The nanobody covers a largely helical face of the target, a DUF7736 domain-containing protein. One patch on this face offers mostly nonpolar side chains to CDR3, while a neighbouring helix presents a histidine to CDR1 and CDR2. All structures and outcomes here come from structure prediction, and no binding was measured. Residues are numbered sequentially along each chain, without an antibody numbering scheme.

Target sequence: MTREEAVKLAESKWYETQTAEEIVAFQLYEERLCMPFPLFHKAVEEALGRPVYTHEFAGVENLRQEFEAMRKGN

Starting nanobody: EVQLAESGGGLVEPGGSLRLSCAASGRGFSEYYLGWGRQAPGKQRELVATIDPGGTEYYVDSVKGRFTISRDNAKNTVYLQMNSLKPEDTAVYYCNALRISGGLDMYNSWGQGTQVTVSS

This is the structural model for those sequences.
Amino acid sequence: MTREEAVKLAESKWYETQTAEEIVAFQLYEERLCMPFPLFHKAVEEALGRPVYTHEFAGVENLRQEFEAMRKGN
Amino acid sequence: EVQLAESGGGLVEPGGSLRLSCAASGRGFSEYYLGWGRQAPGKQRELVATIDPGGTEYYVDSVKGRFTISRDNAKNTVYLQMNSLKPEDTAVYYCNALRISGGLDMYNSWGQGTQVTVSS
């Protein structure tokens, strides 16, 4: 999505009615941040069930892989 | 946004050493999480070493004690010293820069890569 679309979505506060898993299922697969990073970070930690270092967000492919594995194991 | 250019790759014998360099262009270098990822043929790219804006270093277990990341904010450069190299370290090595600013900004950039080959 465009930068303008991502900002507009973030302003809607769409994430306030979503579970951590629902947030991650959307935001982890978007190139552009559509929500405040601290809230995204917390949602990832909750969804993966572990602490996540900030630098791990450089390796989004690895976070996606871990998230997908968690979902299949449910 | 930042542009990254890696150098220093090559062919080396097992047990040898290489030093990779990554020159960054743009402003705000001191605010970046910097790192090195590697991608072996048929595998997914993995981060192997990172250094945060405060200088804290992180390494994956497979390279701990052998690889050292460092940054020189005056030269806008990040380095990876690779010692005791093994054939398993053979990969394309990519420089990474991650910046997370207030609000909605998250910038994640990767370089074009430099080949490291460890073979007798």
């Amino acid at each position: 999505m465009t930068r303008e679309e991502a900002v507009k979505l973030a302003e809607s506060k769409w994430y306030e009615t979503q579970t951590a898993e629902e947030i991650v299922a959307f935001q982890l697969y978007e190139e552009r941040l559509c929500m405040p990073f601290p809230l995204f970070h917390k949602a990832v930690e909750e969804a993966l069930g572990r602490p996540v270092y900030t630098h791990e967000f450089a390796g989004v492919e690895n976070l996606r892989q871990e998230f997908e594995a968690m979902r299949k194991g449910n | 946004e930042v542009q990254l250019a890696e150098s220093g790759g090559g062919l080396v014998e097992p047990g040898g050493s290489l030093r990779l360099s990554c020159a960054a262009s743009g402003r705000g270098f001191s605010e970046y999480y910097l790192g090195w990822g590697r991608q072996a043929p048929g595998k997914q790219r993995e981060l192997v070493a990172t250094i945060d804006p405060g200088g804290t270093e992180y390494y994956v277990d497979s390279v701990k004690g052998r690889f050292t990341i460092s940054r020189d904010n005056a030269k806008n450069t990040v380095y990876l010293q690779m010692n005791s190299l093994k054939p398993e370290d053979t990969a394309v090595y990519y420089c990474n820069a991650l910046r997370i600013s207030g609000g909605l900004d998250m910038y994640n950039s990767w370089g074009q890569g430099t080949q490291v080959t460890v073979s007798s």

The starting design is the first lead, and every substitution is in the nanobody.

## Trial 1: Positions 50, 103 and 104

Thr50→Gln + Gly103→Val + Leu104→Phe amounts to a large downgrade in predicted binding. In the current lead, CDR2 Thr50 meets target His55, while in CDR3 Gly103 grazes target Pro36 and Phe37 and Leu104 rests on target Val7, Ala10 and Met35. All three side chains grow, so crowding is plausible, but the variant cannot be placed reliably.

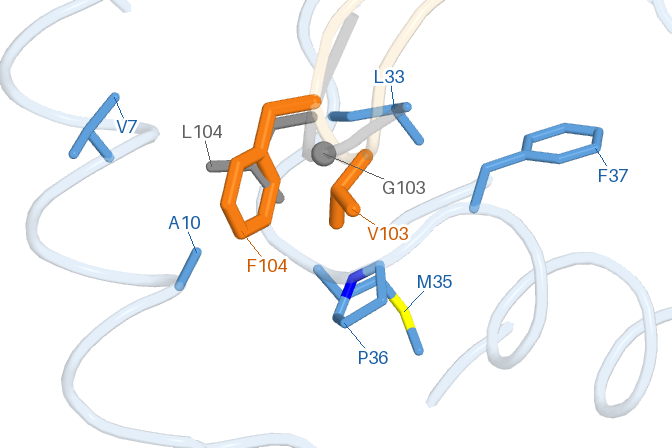
Leu104→Phe and Gly103→Val near target Met35, Pro36 and Phe37, with old side chains gray, new ones orange and target residues blue. These views use one predicted model apiece and draw its polar contacts as dashes; the text counts only contacts that most of the models share.

## Trial 2: Positions 98 and 103

Under Leu98→Phe + Gly103→Asp, predicted affinity goes up. In CDR3, Phe98 keeps leucine's contacts with target Phe57 and Ala58 and trades target His55 for Thr54. Asp103 settles against target Pro36 and makes a main-chain hydrogen bond with target Phe37. Aromatic packing and a better-anchored loop could each outweigh the contacts lost with target Tyr53 and Val7. Both substitutions are carried forward.

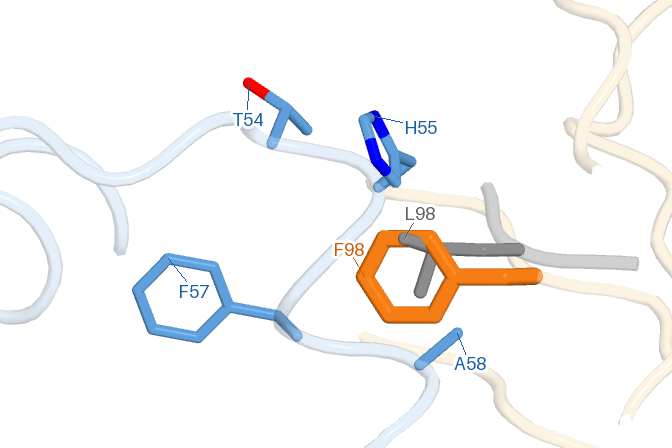
Leu98→Phe beside target Thr54, His55, Phe57 and Ala58.

## Trial 3: Positions 96, 98 and 100

The Asn96→Arg + Phe98→Tyr + Ile100→Val variant is predicted to bind far less avidly than the current lead. No dependable complex emerges. These CDR3 substitutions put a long, charged side chain where Asn96 skimmed target Ala58, add a hydroxyl near target Phe57, and shorten the group covering target Phe37. Any could be responsible.

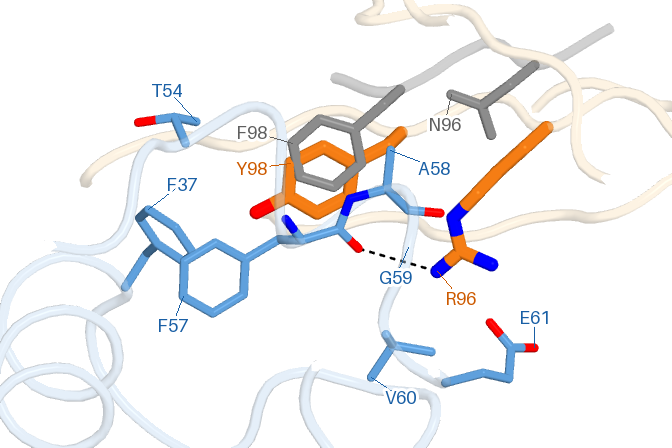
Phe98→Tyr and Asn96→Arg near target Phe57 and Ala58.

## Trial 4: Positions 58 and 106

Think of Tyr58→Gly + Met106→Tyr as a major setback for predicted binding. CDR3 Tyr106 retains methionine's contacts with target Leu33 and Phe37, whereas glycine at CDR2 position 58 no longer reaches target His55. The missing ring is the more visible explanation, although Tyr106 may also fit poorly.

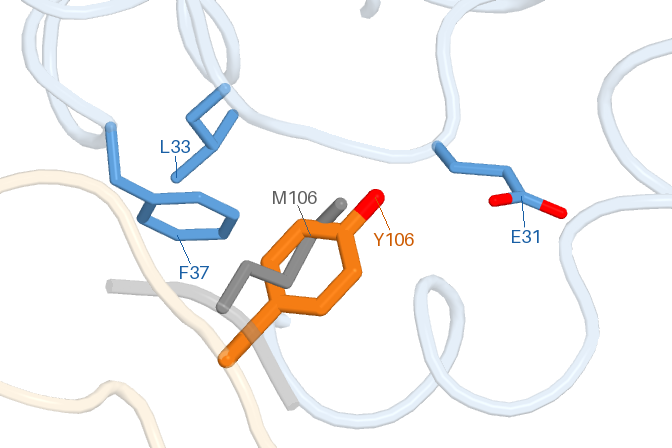
Met106→Tyr beside target Glu31, Leu33 and Phe37.

## Trial 5: Positions 104 and 105

With Leu104→Phe + Asp105→Tyr, computed affinity rises. Phe104 lies against target Met35 and Pro36, where leucine met target Ala10 and Met35; aromatic rings often pack well against methionine and proline. Asp105, which formed a salt bridge with target Arg3 in the starting design, only brushes target Leu33 in the current lead, and Tyr105 finds no lasting partner. The contacts thus point to Phe104, though its effect is not isolated. Both substitutions join the lead.

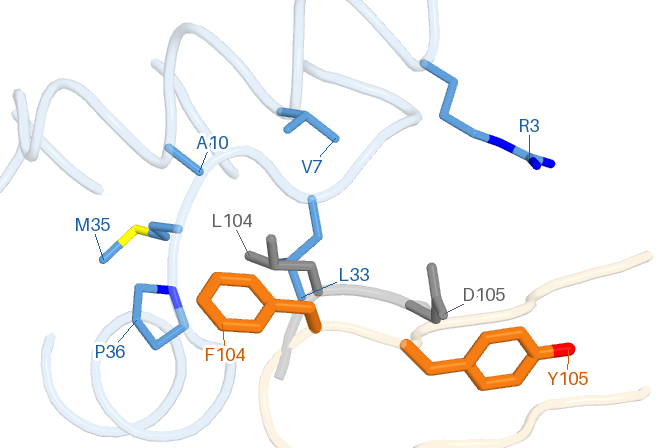
Leu104→Phe and Asp105→Tyr near target Leu33, Met35 and Pro36.

## Trial 6: Positions 103 and 108

The Asp103→Ala + Asn108→Leu variant is expected to bind less tightly than the current lead. Ala103 preserves the main-chain bond to target Phe37 but loses contact with target Pro36 and Pro38. In CDR3, Leu108 still touches target Ala58 but lacks the amide that bonded to its backbone. Nanobody Asn96 takes up such a bond, apparently without making up the loss.

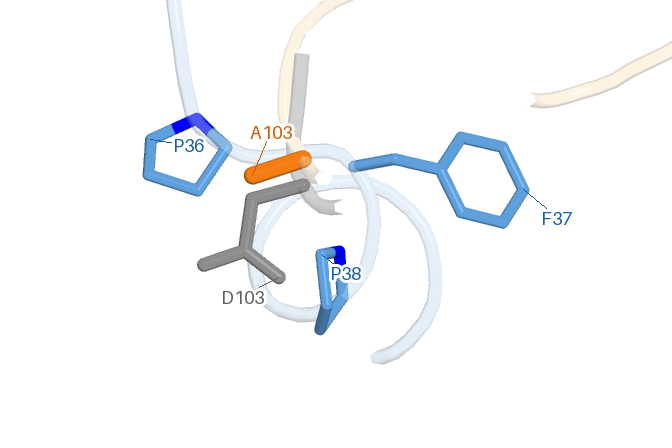
Asp103→Ala beside target Pro36, Phe37 and Pro38.

## Trial 7: Positions 33 and 104

Tyr33→Trp + Phe104→Arg is a downgrade to modelled binding. CDR1 Trp33 touches target Thr54 and His55, as tyrosine did. Arg104, however, leaves target Met35 and Pro36 and merely grazes target Val7 and Leu33, suggesting that a charge suits this nonpolar patch poorly. Asp103 also loses target Pro36, and framework Leu47 shifts from target Ala58 and Gly59 to His55.

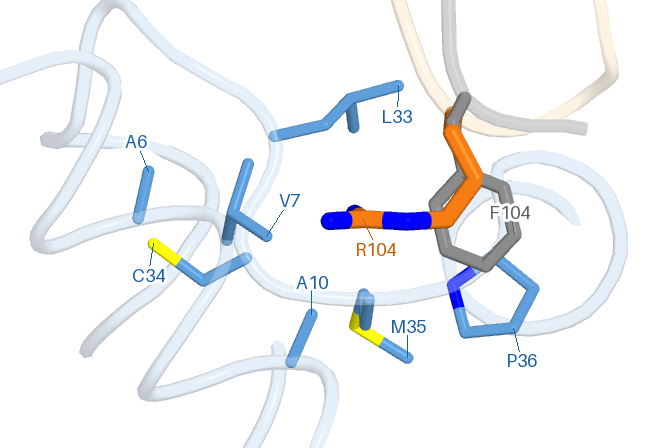
Phe104→Arg near target Val7, Leu33, Met35 and Pro36.

## Trial 8: Positions 50, 56 and 100

Under Thr50→Ser + Thr56→Ile + Ile100→Leu, predicted affinity increases. Ser50 stays against target His55 and Leu100 against target Phe37. CDR2 position 56, previously unengaged, now both touches target His55 and forms a backbone hydrogen bond to it. Nanobody Asp52, Tyr58 and Phe104 gain target His55, Glu56 and Ala10, respectively, while Phe98 loses target Thr54. Closer enclosure of the histidine may explain the gain, and all three substitutions are kept.

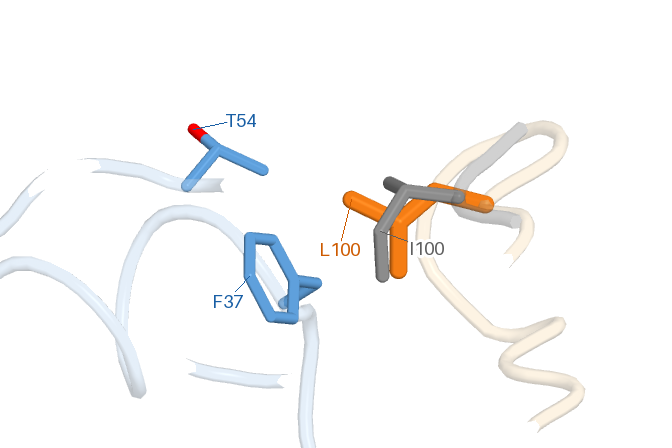
Ile100→Leu beside target Phe37 and Thr54.

## Trial 9: Positions 98 and 104

The Phe98→Trp + Phe104→Ile variant is predicted to bind much more weakly than the current lead, and its position on the target is unresolved. Tryptophan may be too bulky beside target Phe57 and Ala58, or branched isoleucine may poorly replace the ring spanning target Ala10, Met35 and Pro36.

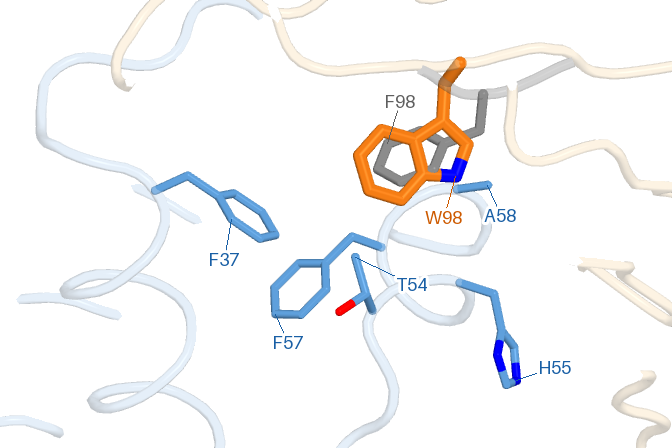
Phe98→Trp near target Thr54, Phe57 and Ala58.

## Trial 10: Positions 33, 98 and 103

Think of Tyr33→Gly + Phe98→Tyr + Asp103→Tyr as a severe loss of predicted binding. Glycine removes the ring covering target Thr54 and His55, Tyr98 adds polarity near target Phe57, and Tyr103 brings bulk to target Pro36 and Pro38. Without a trustworthy model of the complex, these possible costs cannot be separated.

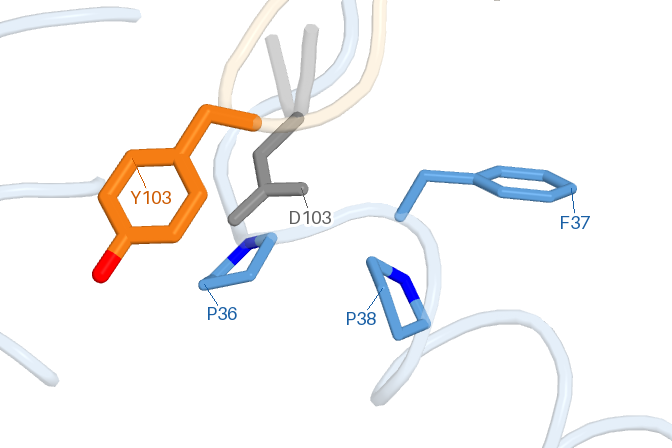
Asp103→Tyr beside target Pro36, Phe37 and Pro38.

## Trial 11: Positions 33, 98 and 106

With Tyr33→Trp + Phe98→Tyr + Met106→Phe, computed affinity falls steeply. No binding mode is well defined. Trp33 was accommodated in trial 7, so suspicion falls more on Tyr98, present in two earlier large losses, or on the rigid ring replacing flexible methionine against target Leu33 and Phe37.

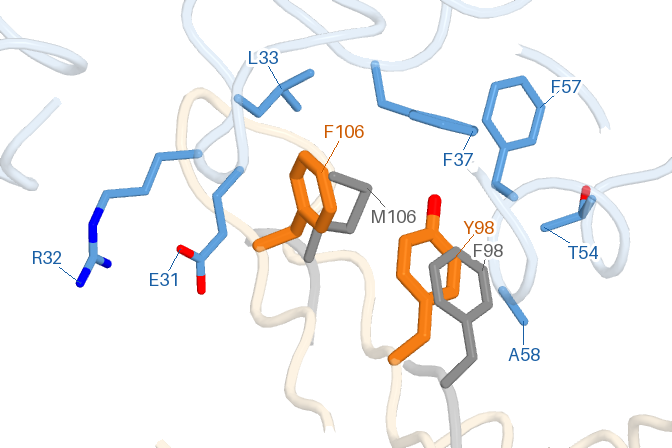
Phe98→Tyr and Met106→Phe near target Leu33, Phe37, Phe57 and Ala58.

## Trial 12: Positions 98 and 100

The Phe98→Ile + Leu100→Val variant is expected to bind far less avidly than the current lead. It cannot be docked with certainty. Both side chains remain hydrophobic but become smaller and β-branched, perhaps leaving gaps over target Phe57 and Phe37. Hydrophobicity alone seems insufficient here.

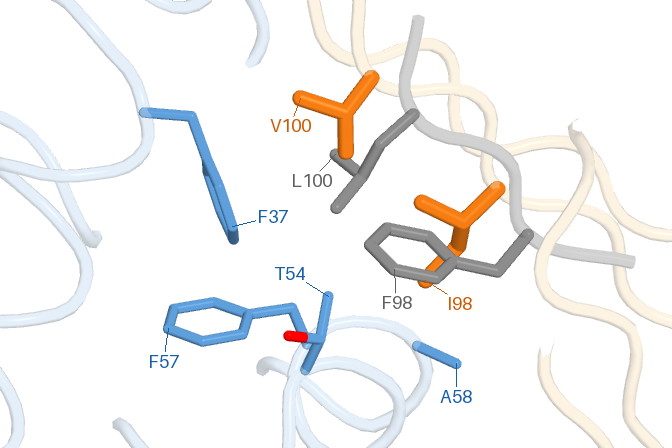
Phe98→Ile and Leu100→Val near target Phe37, Phe57 and Ala58.

## Trial 13: Positions 50 and 106

Ser50→Asn + Met106→Arg is a large downgrade to predicted binding, with no reliable placement on the target. Arginine brings a charge to a position that faced target Leu33 and Phe37. Asparagine, like glutamine in trial 1, may need more room than is available beside target His55.

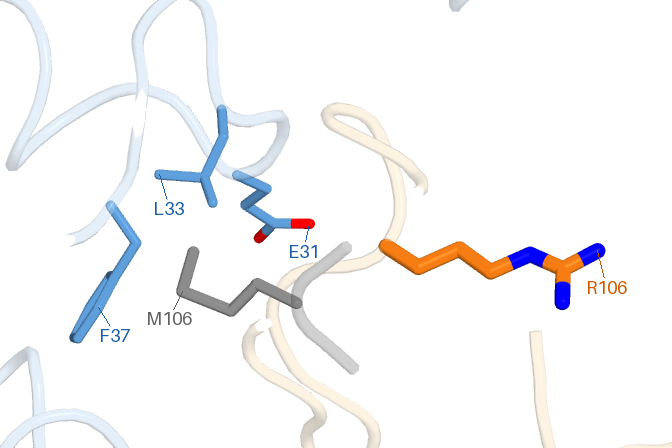
Met106→Arg beside target Glu31, Leu33 and Phe37.

## Trial 14: Positions 33 and 103

Under Tyr33→Asn + Asp103→Ala, modelled affinity goes down. Asn33 keeps target His55 but loses Thr54. Ala103 holds target Pro36 and the main-chain bond to Phe37 but loses Pro38. Framework Arg45 also gives up its salt bridge with target Glu61, and Ile56 slides from target His55 toward Tyr53. Despite a few new contacts, the shorter side chains appear to seat the nanobody less well.

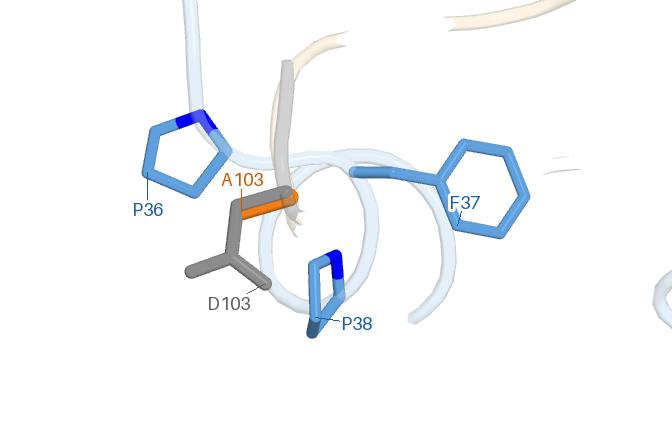
Asp103→Ala next to target Pro36, Phe37 and Pro38.

## Trial 15: Positions 52, 105 and 108

The Asp52→Tyr + Tyr105→Ile + Asn108→Phe variant is predicted to bind much less tightly than the current lead. Its orientation is uncertain. Tyr105 had only skimmed target Leu33, so likelier causes are the added bulk in CDR2 beside target His55 and the removal of the amide bonded to the backbone of target Ala58.

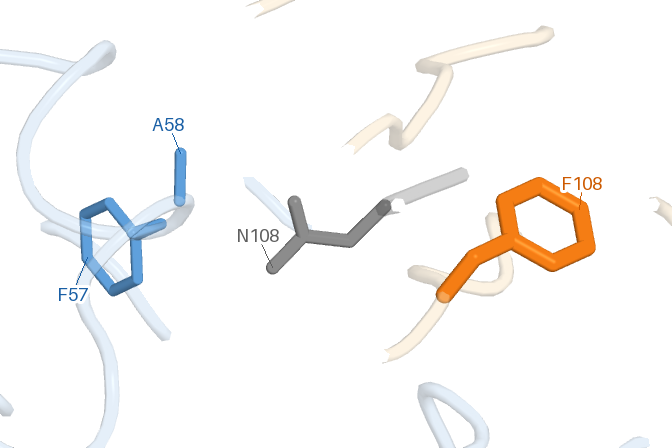
Asn108→Phe beside target Phe57 and Ala58.

## Trial 16: Positions 33, 56 and 58

Think of Tyr33→Asn + Ile56→Gln + Tyr58→Val as a heavy blow to predicted binding. Asn33 again loses target Thr54, and Gln56 abandons both interactions with target His55 for a contact with Tyr53. Val58 keeps target Tyr53 and His55 but not Glu56. Ser50 gains a hydrogen bond to target His55 and Phe98 now touches it, yet these apparently cannot replace the larger side chains that surrounded it.

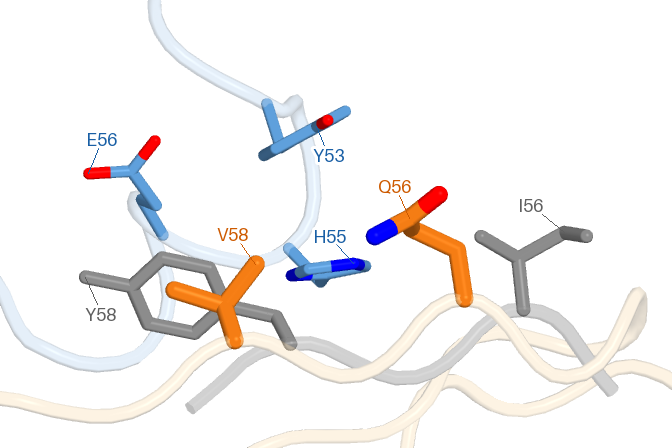
Tyr58→Val and Ile56→Gln near target Tyr53, His55 and Glu56.

## Trial 17: Positions 33, 96 and 105

With Tyr33→Trp + Asn96→Ser + Tyr105→Arg, predicted affinity drops sharply. No credible complex forms in the model. Asn96 and Tyr105 made only glancing contacts, with target Ala58 and Leu33, and Trp33 previously fitted against target Thr54 and His55. The contacts do not explain a loss this large.

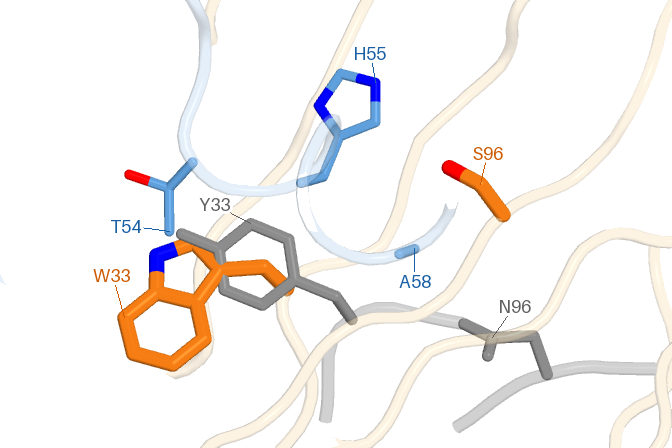
Tyr33→Trp and Asn96→Ser near target Thr54, His55 and Ala58.

## Trial 18: Positions 58, 103 and 105

The Tyr58→His + Asp103→Asn + Tyr105→Ser variant is expected to bind less avidly than the current lead. Asn103 reproduces aspartate's contacts, and Ser105 stays peripheral. His58 retains target Tyr53 but loses His55 and Glu56, making the smaller ring the likeliest cause. The framework also shifts, breaking the salt bridge from Arg45 to target Glu61.

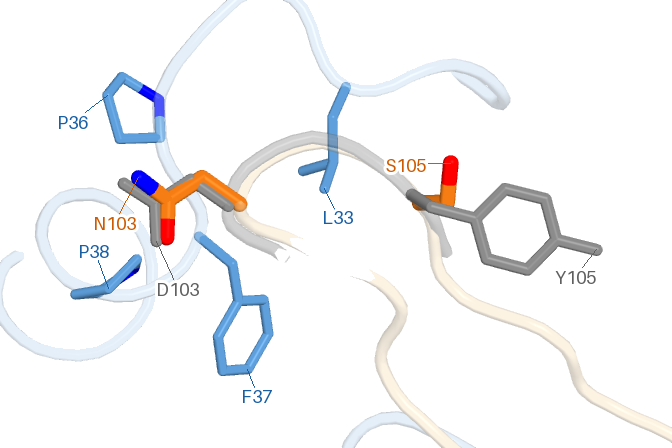
Asp103→Asn and Tyr105→Ser near target Leu33, Pro36, Phe37 and Pro38.

## What the target favors

The best design is the lead from trial 8, which has a confidently modelled interface and far better predicted binding than the start. It carries Thr50→Ser + Thr56→Ile + Leu98→Phe + Ile100→Leu + Gly103→Asp + Leu104→Phe + Asp105→Tyr.

Final nanobody: EVQLAESGGGLVEPGGSLRLSCAASGRGFSEYYLGWGRQAPGKQRELVASIDPGGIEYYVDSVKGRFTISRDNAKNTVYLQMNSLKPEDTAVYYCNAFRLSGDFYMYNSWGQGTQVTVSS

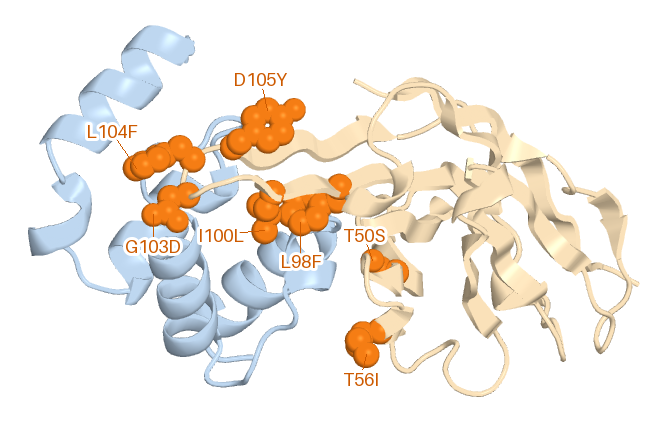
The final complex, with the target pale blue, the nanobody pale orange and side chains that differ from the start as orange spheres.

Because substitutions were always combined, preferences at single positions remain inferences. Around target His55, the predictions favor tyrosines at nanobody positions 33 and 58, nonpolar Ile56, and compact Ser50 and Asp52. Over target Phe57 and Ala58, they favor Phe98, with the Asn108 amide bonding to the target backbone. On the nonpolar patch, they favor Leu100 and flexible Met106 against target Phe37, Phe104 across target Met35 and Pro36, and Asp103 between target Pro36 and Pro38. Framework Arg45 and Leu47 complete the interface at target Glu61 and Ala58, while position 105 contributes little direct contact.

The predictions argue against shrinking the tyrosines around target His55, enlarging positions 50 or 52, and placing arginine at 104 or 106. They also disfavor tyrosine, tryptophan or isoleucine at 98, valine at 100, alanine at 103, and any hydrophobic replacement tried for the amide at 108.